# A nanobody against a clostridial (2Fe-2S)-binding protein

The target is a (2Fe-2S)-binding protein from a Clostridia bacterium, possibly just one domain of that protein. The site combines hydrophobic strand residues with two loops, one acidic and one bearing lysines.

Target sequence: MLGKAVPNETVANLVKMNKSPINECKDYTICLNSKCKVAYFSEEDMLLTKDIKVPIWYKDDATEKYACYCNRVTIDEVKNATIENNVKNLKELMNYTNVMKNGQCKKNHPFGKCCSTELNKLIEKYKN

Starting nanobody: EVQLVESGGGLVQAGGSLRLSCVASGITISDILLAWYRQPPGNERDWVATIFRRVKSYADSVKGRFTVSRDNAKNTLYLQMNSLEPEDTATYYCWDTSSEIWGQGTLVTVSS

Numbering is sequential along each chain, not by an antibody scheme. All structures and binding effects here are computed, not measured. Each design modifies the nanobody and is compared with the best design so far, initially the starting sequence.

## CDR2 and the surface around target Met46

Q: Thr50 in CDR2 touches target Val38 and Met46, and binder Ser57 also touches Met46. What happens with Thr50 to Asp and Ser57 to Asp?

A: The design underperforms badly in silico, with no reliable binding position. Two negative charges probably suit this hydrophobic surface poorly, though their effects cannot be separated.

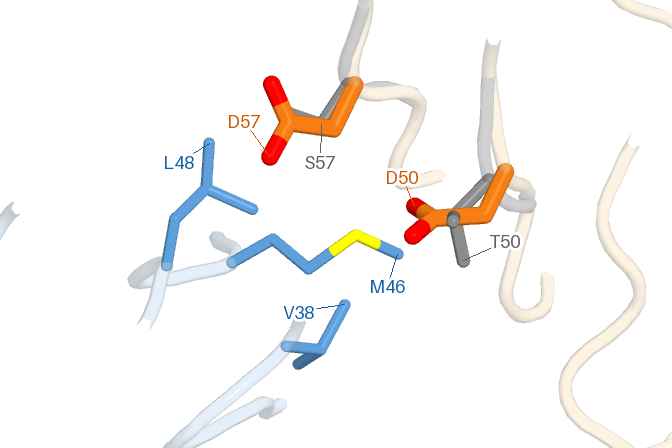
Thr50 to Asp and Ser57 to Asp, laid onto the earlier pose near target Val38, Met46 and Leu48, with old side chains gray, new ones orange and target residues blue. Only one of the repeated predictions is pictured each time, with dashes for its possible hydrogen bonds; the discussion ignores those that don't recur across predictions.

Q: Ile51 grazes target Met46, while Val55 lies along target Glu43, Glu44, Asp45 and Met46. How do Ile51 to Leu and Val55 to Ile fare?

A: They are expected to hurt greatly, and the placement becomes uncertain. Both keep their hydrophobic character, so shape is the likelier problem.

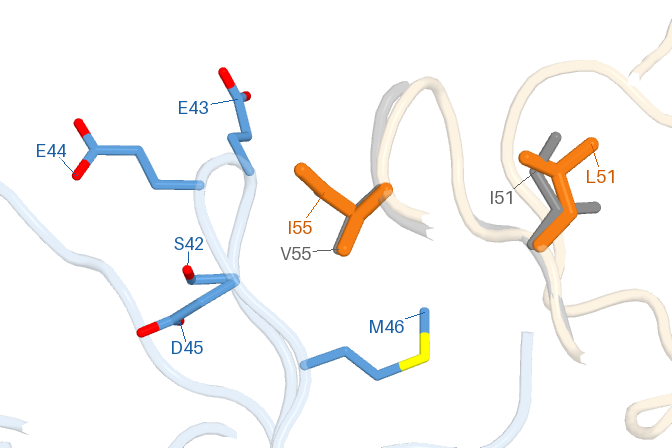
Ile51 to Leu and Val55 to Ile beside target Ser42 through Met46.

Q: What about Val55 to Ile alone, against that same stretch?

A: It underperforms in silico, though less severely than the pair. Ile55 keeps all four neighbors, while binder Leu33 reaches target Val38 and binder Ser98 reaches target Met1. These contacts don't explain the loss, but the extra carbon may crowd the acidic loop.

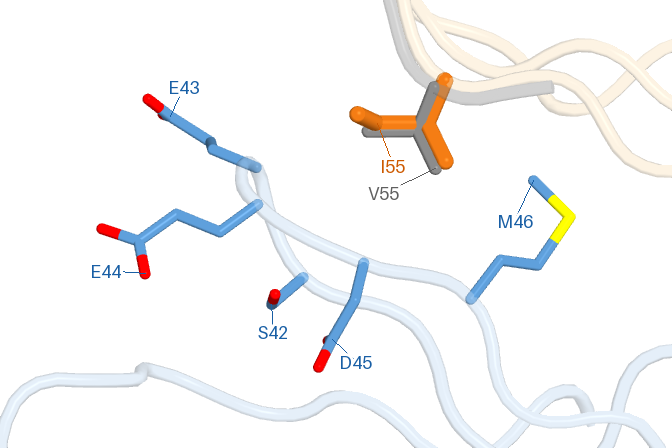
Val55 to Ile beside target Ser42 through Met46.

## The patch at target Cys31 and Phe41, and its surroundings

Q: Leu33 in CDR1 rests on target Cys31 and Phe41. What does Leu33 to Gln do?

A: A large loss is expected, and no convincing complex emerges. A polar amide is probably costly to bury against these nonpolar residues.

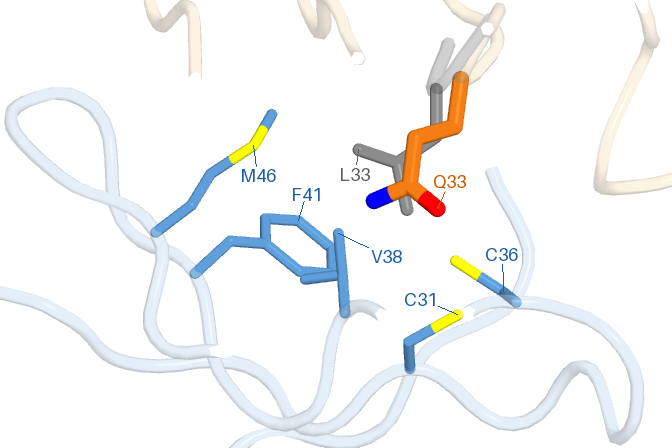
Leu33 to Gln near target Cys31, Val38 and Phe41.

Q: Thr97 in CDR3 touches target Cys36 and hydrogen-bonds through its backbone to target Asn33. What if Thr97 to Asn accompanies Leu33 to Tyr on the hydrophobic patch?

A: This design underperforms sharply in silico and has no dependable pose. Tyrosine's bulk or asparagine's polarity could be responsible.

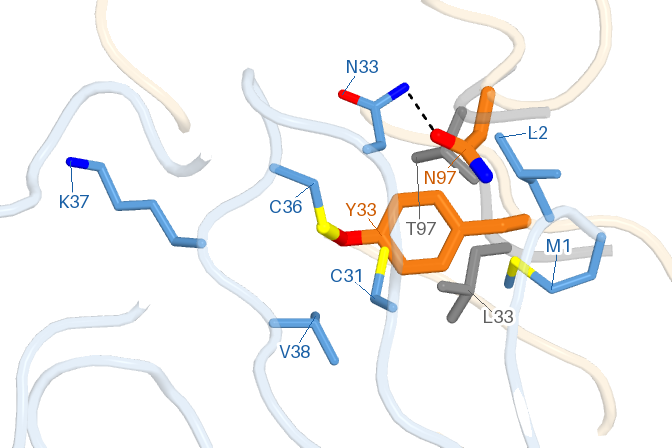
Leu33 to Tyr and Thr97 to Asn near target Cys31, Asn33 and Cys36.

Q: Trp95 in CDR3 covers target Asn33, Lys35 and Cys36. How does Trp95 to Asp fare with Thr50 to Leu, next to target Val38 and Met46?

A: The pair is expected to hurt, and the binding geometry is unresolved. Aspartate cannot supply the ring's broad packing surface, which may contribute.

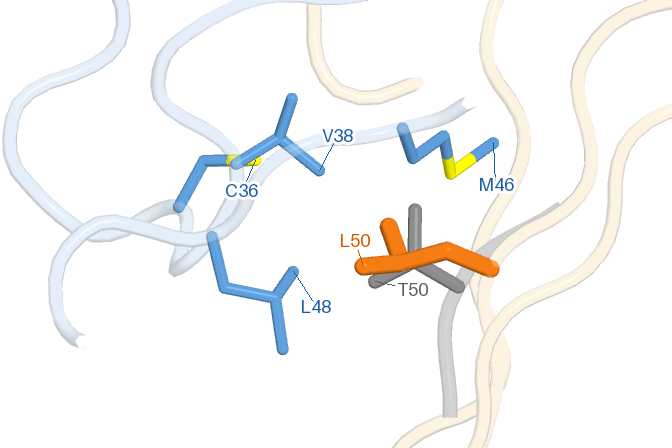
Thr50 to Leu near target Val38, Met46 and Leu48.

Q: Arg53 in CDR2 forms a salt bridge with target Glu43. What follows from Arg53 to Tyr plus Leu33 to Ile, beside target Cys31 and Phe41?

A: The design underperforms in silico, without a trustworthy placement. Tyrosine lacks the positive charge and isoleucine branches closer to the backbone, and either could matter.

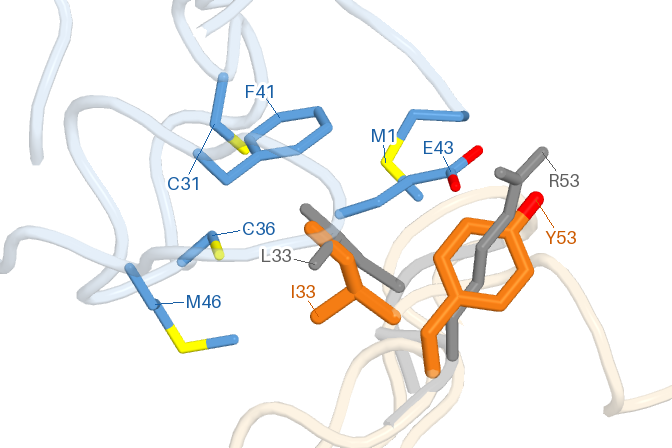
Leu33 to Ile and Arg53 to Tyr near target Cys31, Phe41 and Glu43.

## Along the target from Val38 to Met46

Q: Thr50 sits against target Val38 and Met46. What does Thr50 to Leu do by itself?

A: It is expected to hurt. Leu50 keeps both contacts and binder Leu33 gains target Val38, so the contacts offer no explanation. Leucine may simply fit less well than the smaller threonine.

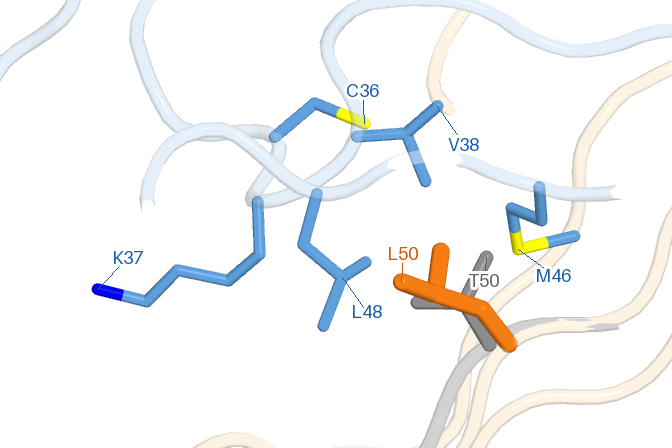
Thr50 to Leu among target Cys36, Val38, Met46 and Leu48.

Q: Val55 contacts target Glu43 through Met46. How does Val55 to Phe compare?

A: It underperforms heavily in silico, and the nanobody cannot be placed with confidence. As with isoleucine, added bulk seems unwelcome here.

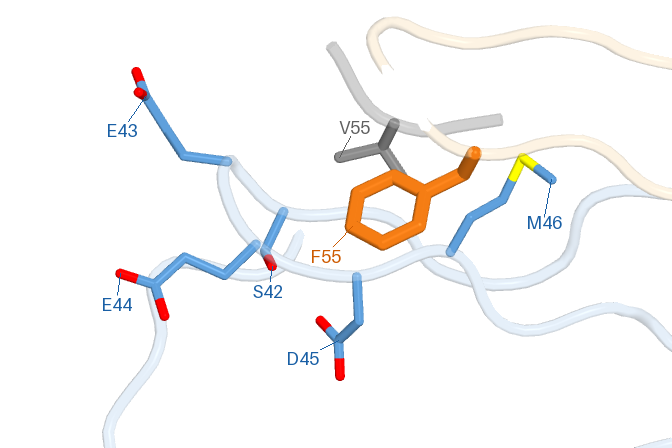
Val55 to Phe beside target Ser42 through Met46.

Q: Phe52 in CDR2 leans on target Phe41 and Ser42. What comes of Phe52 to Met?

A: The change is expected to hurt and leaves the pose in doubt. A flexible chain may be a poor substitute for a flat ring against Phe41.

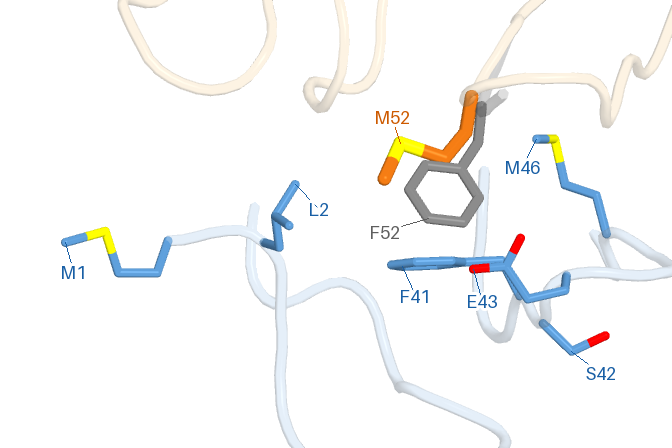
Phe52 to Met near target Phe41, Ser42 and Glu43.

Q: Ser98 in CDR3 only brushes target Leu2. What about Ser98 to Gln with Leu33 to Phe, against target Cys31 and Phe41?

A: Together they are expected to hurt a great deal, and no credible arrangement is found. The ring may overfill the patch, but glutamine's share is unknown.

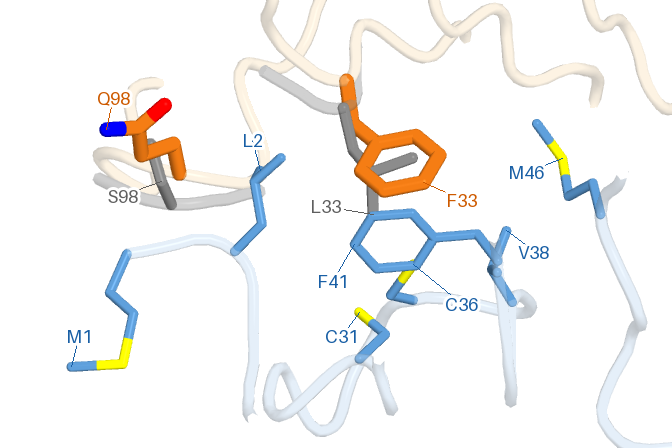
Leu33 to Phe and Ser98 to Gln near target Leu2, Cys31 and Phe41.

Q: What does Val55 to Ala do, where valine meets target Glu43 through Met46?

A: It outperforms the starting sequence in silico and becomes the best design so far. Ala55 still touches Glu44, Asp45 and Met46, and now forms a backbone-to-backbone hydrogen bond with Glu43. Binder Arg54 gains a similar bond and a salt bridge to Glu43, which binder Phe52 also reaches. The smaller side chain probably lets the two backbones approach, consistent with the losses from isoleucine and phenylalanine.

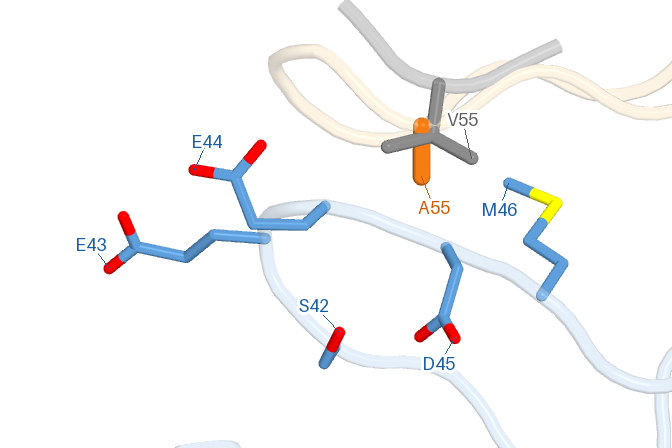
Val55 to Ala beside target Ser42 through Met46.

## Target Asn33, the acidic loop and the surface between them

Q: Ala55 bonds to target Glu43, and Thr97 contacts target Asn33 and Cys36. What happens with Ala55 to Val and Thr97 to Glu?

A: The design underperforms by a wide margin in silico. Val55 loses the backbone bond, and binder Arg54 loses its own, along with salt bridges to target Glu43 and Glu44. Glu97 still hydrogen-bonds to Asn33 and touches Cys36. Restoring valine likely explains part of the drop, and the new charge may add to it.

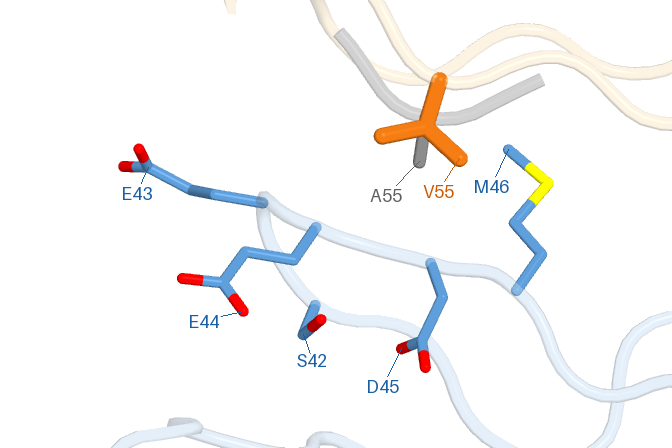
Ala55 to Val beside target Ser42 through Met46.

Q: Arg54 pairs with target Glu43 and Glu44, and Leu33 touches target Cys31 and Phe41. How do Leu33 to Met and Arg54 to Asn fare?

A: They perform about as well in silico as the best design so far, which stays unchanged. Met33 keeps Phe41 and trades Cys31 for target Val38. Asn54 loses the salt bridges but keeps the backbone bond to Glu43. That bond may matter more than the charge, unless the two changes offset each other.

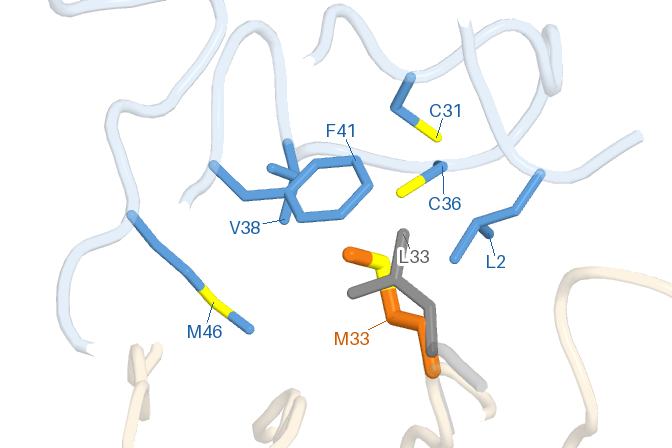
Leu33 to Met near target Cys31, Val38 and Phe41.

Q: And Leu33 to Trp, where leucine meets target Cys31 and Phe41?

A: It is expected to hurt severely, with no well-defined complex. The double ring is probably too large, in keeping with the designs carrying tyrosine or phenylalanine here.

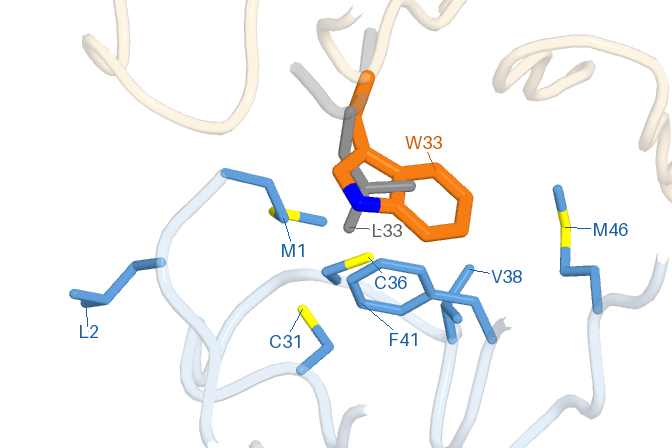
Leu33 to Trp near target Cys31, Val38 and Phe41.

Q: Ser57 touches target Met46, while Thr97 touches target Cys36 and bonds to target Asn33. What do Ser57 to Ala and Thr97 to Val do?

A: The pair is expected to help, and both join Ala55 in the best design so far. Ala57 touches target Leu48 as well as Met46. Val97 keeps the backbone bond and the Cys36 contact, and also packs against Asn33. Shedding hydroxyls with little change in size may improve nonpolar packing, though neither change is tested alone.

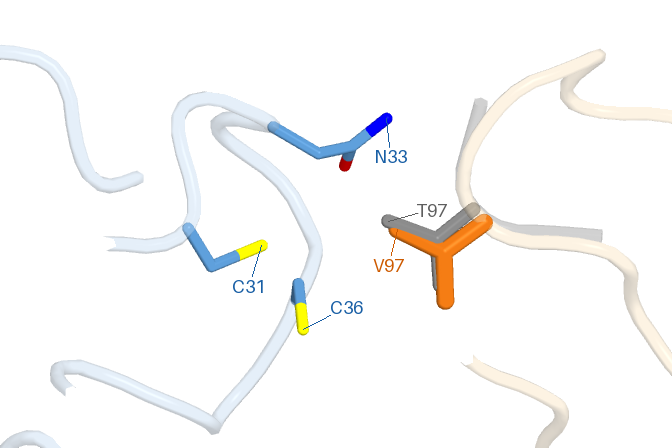
Thr97 to Val near target Cys31, Asn33 and Cys36.

Q: Phe52 now contacts target Phe41, Ser42 and Glu43. What does Phe52 to Tyr do?

A: It is expected to make little difference and is not kept. Tyr52 retains all three contacts and adds target Leu2. Given the methionine result, the ring seems to be what counts.

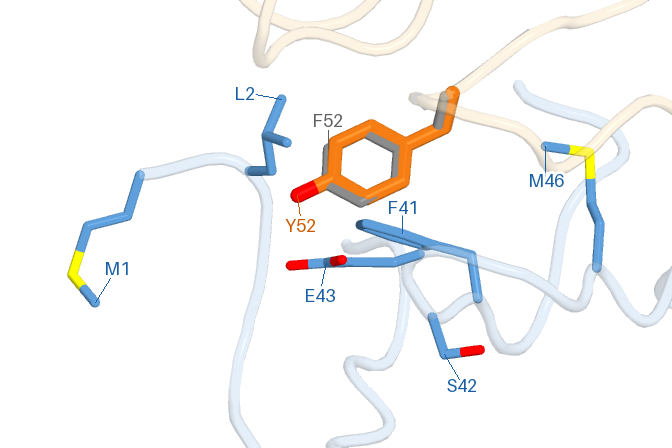
Phe52 to Tyr near target Leu2, Phe41, Ser42 and Glu43.

## The whole interface

The best design overall carries Val55 to Ala, Ser57 to Ala and Thr97 to Val. It far outperforms the starting nanobody in silico, and its predicted interface is moderately confident.

Final sequence: EVQLVESGGGLVQAGGSLRLSCVASGITISDILLAWYRQPPGNERDWVATIFRRAKAYADSVKGRFTVSRDNAKNTLYLQMNSLEPEDTATYYCWDVSSEIWGQGTLVTVSS

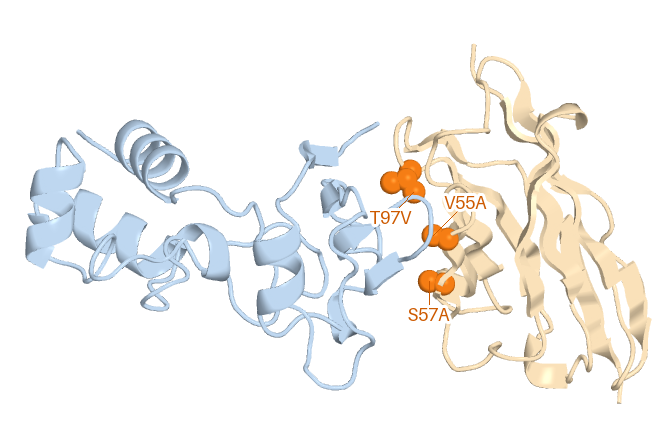
The whole final complex, with the target pale blue, the binder pale orange and the side chains that differ from the start as orange spheres.

The predictions favor close fit over added bulk. At the target's acidic loop, they favor alanine at binder position 55, with backbone bonds from positions 54 and 55 to target Glu43 and a salt bridge from binder Arg53. On the hydrophobic strands, they favor leucine or perhaps methionine at binder position 33, an aromatic ring at 52 and threonine at 50. Alanine at 57 and valine at 97 are favored as a pair.

Binder Trp95 and Glu100 hold the target's Asn33 loop in the model, with Trp95 never changed alone and Glu100 untested. The framework contacts are also untested: binder Trp47 on target Lys37 and Leu48, binder Trp102 on target Lys35, and binder Asp60 with target Lys50.

The predictions argue against bulk at binder position 55, large rings or glutamine at 33, leucine at 50, methionine at 52, and paired aspartates facing target Met46.